Nanobody variants against a bacterial DUF6876 domain-containing protein

A phenylalanine on a helix of the target, a bacterial DUF6876 domain-containing protein, lay against the starting nanobody's framework and all three CDRs. Nearby, a leucine in a target loop met the framework and CDR3.

Target sequence: MLTESGLRQFTGTTQWFRHLSGYLYTDGVQYVAEQGGAYWLLDKILFITRAKARLQEFGVWKLSVREDHTAQLVCEDGNYHKLYDEKIDWTDFPLKKIELWFENGVLILPSEH

Starting nanobody: QVQLQESGGGLVQAGGSLRLSCAASGYDFSSSTNGWYRQAPGKEREFVAAIFSGGSTVYADSVKGRFTISRDNAKNTVYLQMNSLKPEDTAVYYCAARVIRRSGARQYWGQGTQVTVSS

All structures were predicted, and each substitution's effect was inferred from the modelled interface rather than measured. Numbering is sequential along each chain, not by an antibody scheme, and substituted residues are always the binder's.

1. The first mutant had lysine in place of Arg98 and leucine in place of Ile100, both in CDR3. The arginine had touched target His19, Leu20 and Phe47 and formed a salt bridge with Asp43, while the isoleucine lay against target Tyr39. Predicted affinity decreased sharply. No reliable pose emerged, and neither substitution could be blamed alone.

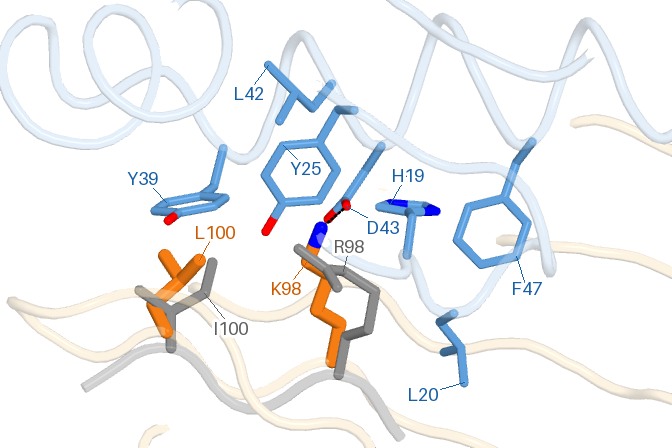
Lysine in place of Arg98 and leucine in place of Ile100 (old side chains gray, new orange), with target residues including His19, Tyr39 and Asp43 in blue. Here and below, any dashes link polar atoms that lie close in one sampled model; the text goes by what most predictions agree on, which may be fewer bonds.

2. Histidine in place of Thr33 (CDR1) came with asparagine in place of Phe52 (CDR2). Both original residues had touched target Phe47, with the threonine also hydrogen-bonding to target Asp43 and the phenylalanine meeting target Lys44. The calculation strongly disfavored the pair. The pose became uncertain, perhaps through crowding at 33 or lost nonpolar surface at 52.

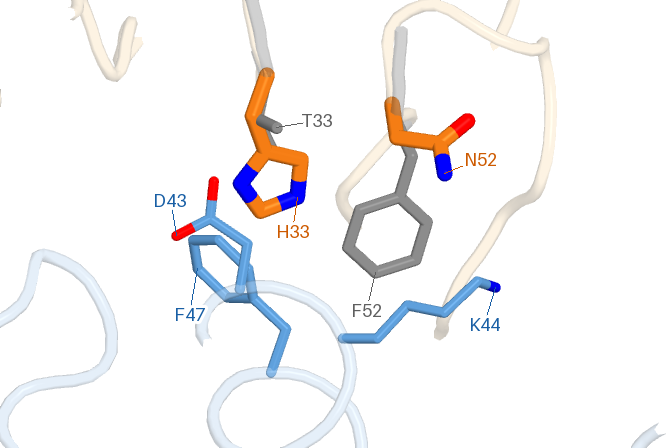
Histidine in place of Thr33 and asparagine in place of Phe52, overlaid on the parent's pose beside target Asp43, Lys44 and Phe47.

3. Glycine in place of Ser56 removed a CDR2 hydroxyl at a position hydrogen-bonded to target Lys44. Predicted affinity was about the same, and the parent sequence was kept. Glycine made no lasting contact, so that bond appeared dispensable.

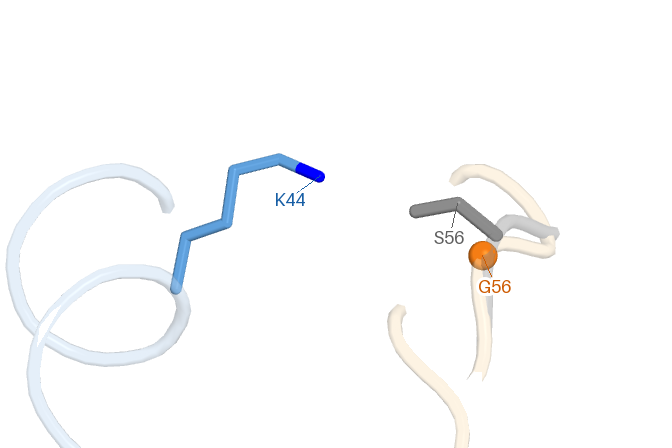
Glycine in place of Ser56, beside target Lys44.

4. Next came serine in place of Thr33, which had contacted target Asp43 and Phe47, and isoleucine in place of Ala105, a CDR3 neighbor of target Tyr39. This mutant was expected to be a much weaker binder. It could not be placed with confidence, possibly owing to the missing threonine methyl, the bulkier isoleucine or both.

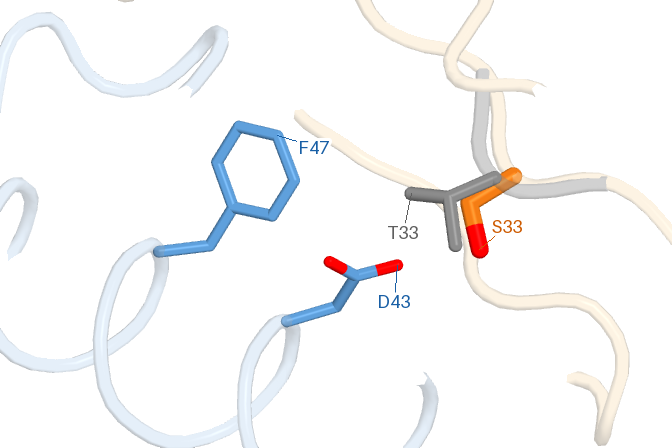
Serine in place of Thr33, overlaid on the parent's pose near target Asp43 and Phe47.

5. Asparagine in place of Thr33 and isoleucine in place of Arg98 changed the binder's polar partners for target Asp43. By the model, binding became far less likely. No dependable pose was found. Isoleucine cannot form a salt bridge, although the asparagine may also have contributed.

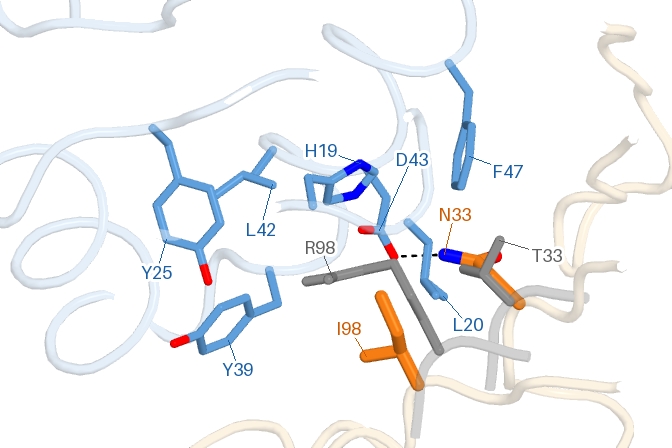
Asparagine in place of Thr33 and isoleucine in place of Arg98, near target His19, Leu20, Asp43 and Phe47.

6. Asparagine in place of Phe52 was then tried alone, replacing the ring that rested on target Lys44 and Phe47. Predicted affinity fell steeply. The pose was again uncertain, suggesting that a small amide could not cover the target's ring and lysine methylenes as phenylalanine had.

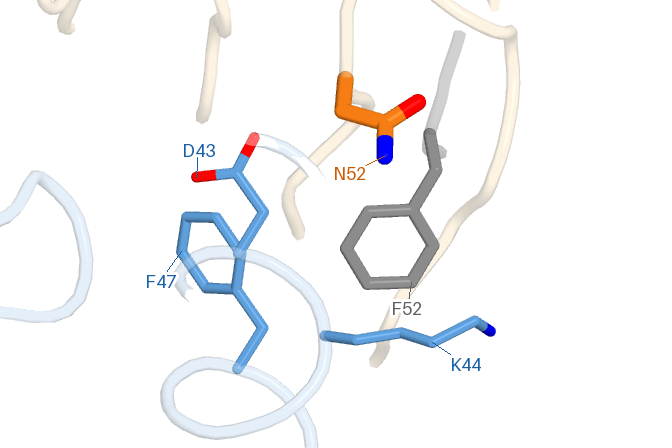
Asparagine in place of Phe52, with target Asp43, Lys44 and Phe47.

7. Arginine in place of Tyr59 altered a CDR2 position that only grazed target Ala51. The calculation favored this mutant, which became the parent sequence. Arginine made the same marginal contact, and binder Thr33 lost its hydrogen bond to target Asp43, so the contacts did not explain the gain.

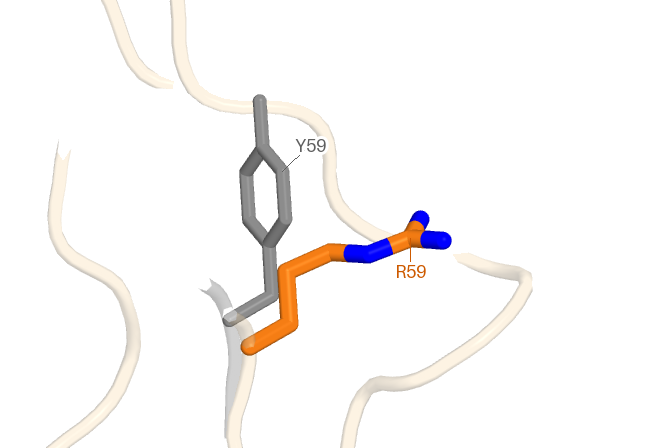
Arginine in place of Tyr59, with no target residue close enough to draw.

8. Glutamine went in place of Val58, a CDR2 residue nestled against target Phe47, Ile48 and Ala51. The model rated this mutant much less likely to bind. It gave no convincing pose, probably because a longer, polar side chain suited this nonpolar helical patch poorly.

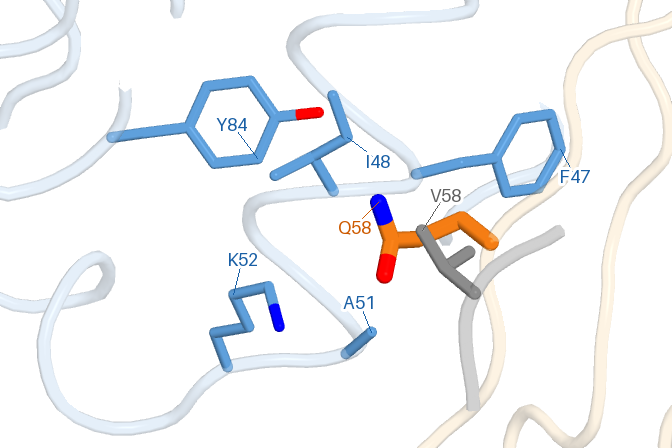
Glutamine in place of Val58, near target Phe47, Ile48 and Ala51.

9. Leucine in place of Phe52 was combined with glycine in place of Ser56. The ring had covered target Lys44, Phe47 and Ile48, and the serine had bonded to that lysine. A large decrease in predicted affinity followed. Leucine still reached target Lys44 and Phe47 but not Ile48, glycine made no stable contact, and binder Arg98 left target Phe47. Since the glycine alone had been neutral in an earlier parent, losing the broad aromatic face was the likelier cause.

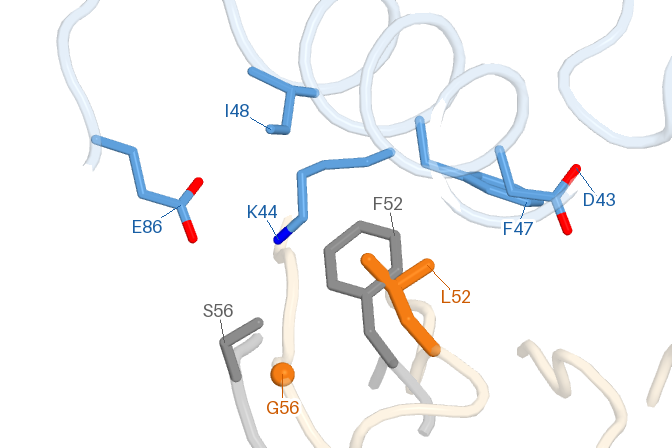
Leucine in place of Phe52 and glycine in place of Ser56, near target Lys44, Phe47 and Ile48.

10. Serine in place of Ala96 added a hydroxyl where the base of CDR3 met target Leu20. It was heavily disfavored by the calculation. Serine only brushed that leucine, binder Arg98 lost its packing against target Leu20 and Phe47, and binder Val58 drew away from target Ala51. Even a small polar group seemed to unsettle this hydrophobic contact.

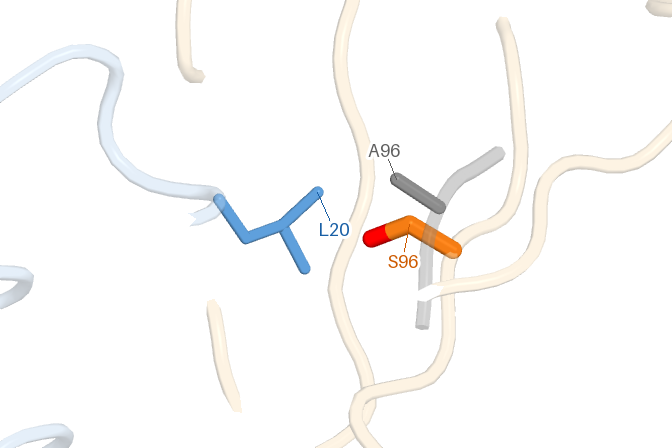
Serine in place of Ala96, beside target Leu20.

11. Leucine in place of Arg59 revisited the position skimming target Ala51. Expected binding hardly changed, and the parent sequence retained arginine. Leucine was equally peripheral, which argued against any need for positive charge there.

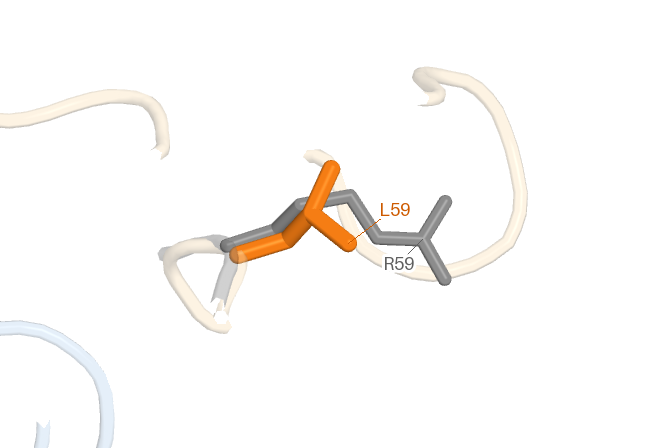
Leucine in place of Arg59, with no target residue within drawing range.

12. Lysine in place of Arg98 now came alone, at the position spanning target His19, Leu20, Asp43 and Phe47. The model predicted a far weaker binder. Lysine kept the hydrogen bond to target His19 and the salt bridge to Asp43, and reached Tyr39, but lost Leu20 and Phe47. New contacts by binder Thr33 and Tyr37 did not compensate. Charge alone was apparently insufficient, and arginine's reach and flat guanidinium group probably mattered too.

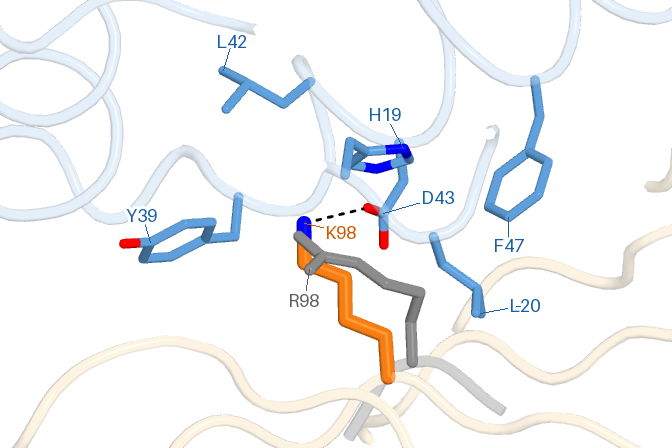
Lysine in place of Arg98, among target His19, Leu20, Tyr39, Asp43 and Phe47.

13. Lysine in place of Val58 changed the side chain facing target Phe47, Ile48 and Ala51. Computed affinity dropped greatly. As with glutamine, no trustworthy pose remained, consistent with a patch that suited a compact, nonpolar partner.

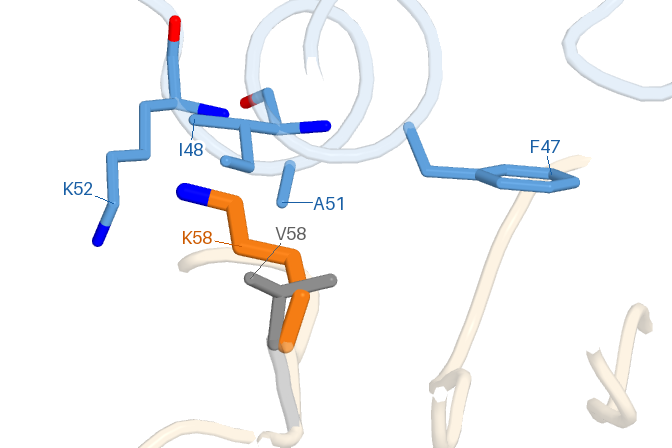
Lysine in place of Val58, overlaid on the parent's pose by target Phe47, Ile48, Ala51 and Lys52.

14. Another mutant carried lysine in place of Ala96, whose methyl had rested on target Leu20. It was far less likely to bind, by the model. The nanobody found no settled position, presumably because there was little room here for a long, charged side chain.

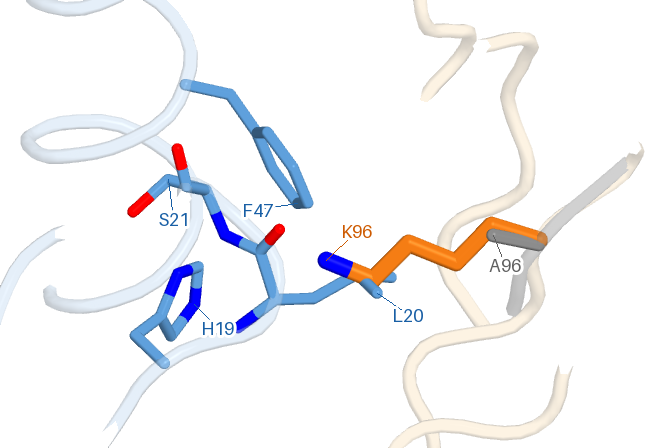
Lysine in place of Ala96, overlaid on the parent's pose near target His19, Leu20, Ser21 and Phe47.

15. Asparagine in place of Gln107 shortened a CDR3 amide that had touched target His19 and Leu20 and hydrogen-bonded to the latter's backbone. Predicted affinity increased, and this mutant became the parent sequence. Asparagine bonded to the backbone of both target Arg18 and Leu20, suggesting a better fit to that edge. Binder Thr33 regained its bond to target Asp43, which binder Phe52 now also touched. Binder Arg98 lost some packing but kept its salt bridge, and moved its hydrogen bond from target His19 to Tyr25.

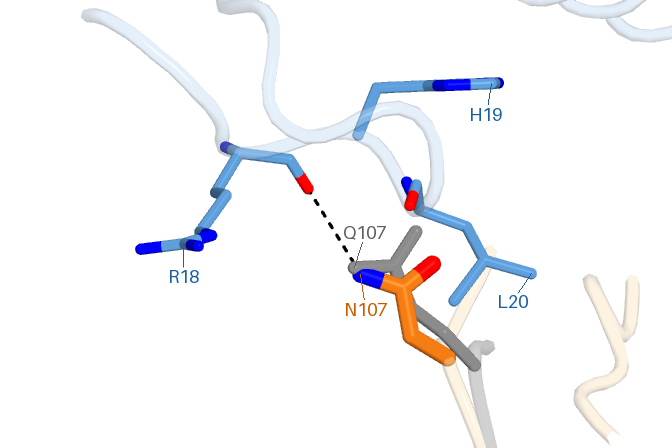
Asparagine in place of Gln107, alongside target Arg18, His19 and Leu20.

16. Serine went in place of Arg101, a CDR3 residue with no persistent target contact. The calculation was essentially indifferent, so the substitution was not carried forward. Serine also stayed clear of the target, and the contacts that binder Arg98 regained with target His19 and Asp43 brought no evident benefit.

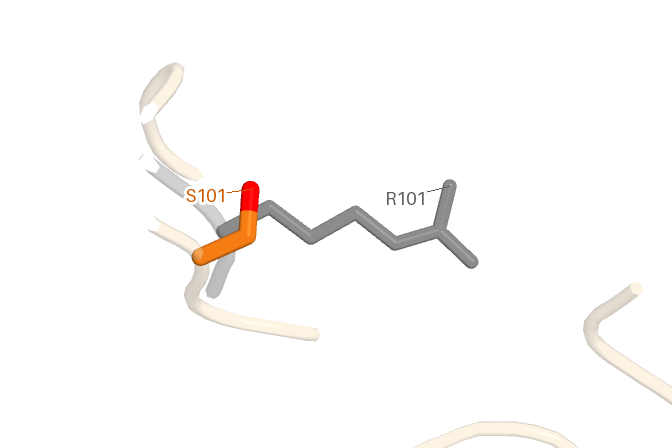
Serine in place of Arg101, with no target residue near enough to show.

17. Aspartate in place of Gly54 accompanied tyrosine in place of Arg59, both in CDR2. The glycine had made no regular contact, and the arginine had just reached target Ala51. This mutant was expected to be a much stronger binder and became the parent sequence. Aspartate formed a salt bridge with target Lys44, despite the like charge of target Glu86 nearby. Tyrosine remained marginal, binder Val58 lost target Ala51, and binder Lys64 approached target Lys52. The salt bridge was the most plausible benefit, though aspartate was never tested alone.

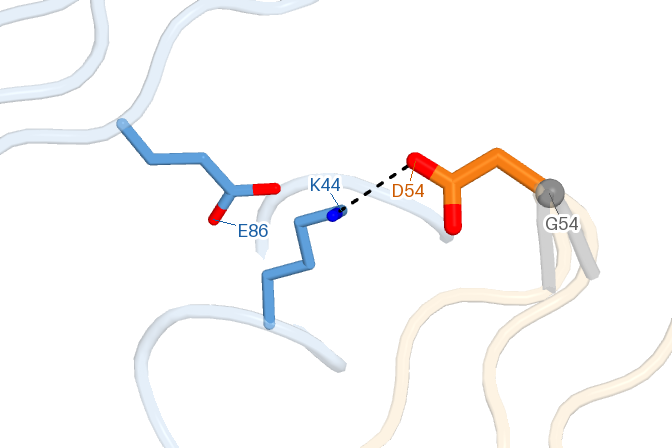
Aspartate in place of Gly54, with target Lys44 and Glu86.

18. Leucine in place of Val58 was paired with tyrosine in place of Arg98. The valine had met target Phe47 and Ile48, and the arginine target His19, Leu20, Tyr25 and Asp43. The calculation disfavored the mutant by a wide margin. No reliable pose survived. Loss of the salt bridge was a likely factor, but leucine's extra bulk could not be excluded.

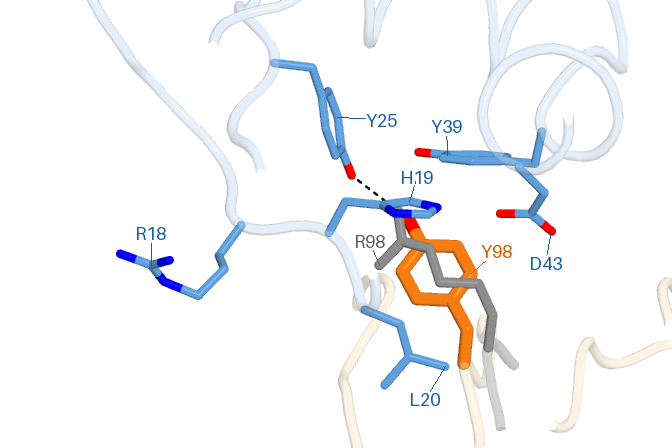
Tyrosine in place of Arg98, near target His19, Leu20, Tyr25 and Asp43.

The best design overall was mutant 17, predicted to bind far more strongly than the start. It carried aspartate in place of Gly54 and asparagine in place of Gln107, position 59 having returned to tyrosine.

Final nanobody: QVQLQESGGGLVQAGGSLRLSCAASGYDFSSSTNGWYRQAPGKEREFVAAIFSDGSTVYADSVKGRFTISRDNAKNTVYLQMNSLKPEDTAVYYCAARVIRRSGARNYWGQGTQVTVSS

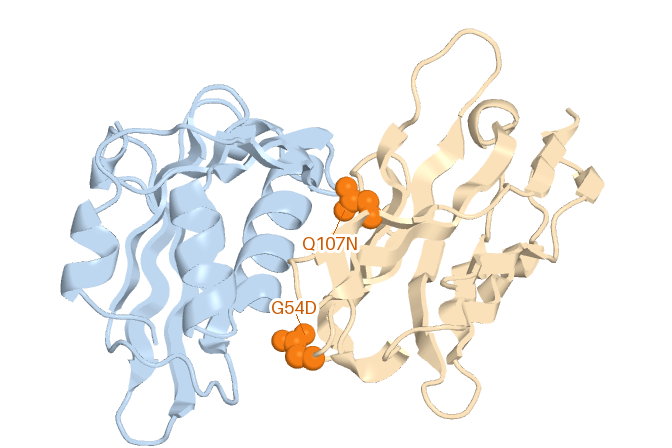
The final complex, with the target pale blue, the binder pale orange and side chains differing from the start as orange spheres.

The predictions favored a binder that covered the target's Phe47 and Leu20 with closely fitting nonpolar groups. Target Phe47 called for aromatic Phe52 and compact Val58, accompanied by the binder's Thr33, Tyr37, Ala50 and its own Phe47. Target Leu20 suited the binder's small Ala96, with Trp109 alongside.

Around these patches, the calculation preferred the binder's Arg98 facing target Asp43, its short Asn107 amide against the backbone of target Arg18 and Leu20, and probably its Asp54 beside target Lys44. Binder positions 56, 59 and 101 tolerated change. The substitutions to avoid, by the model, were polar or charged residues at 58 and 96, smaller nonaromatic ones at 52, and replacement of Arg98, even by lysine. Changes at binder positions 33, 100 and 105 appeared only in disfavored pairs, so their individual needs remained unresolved.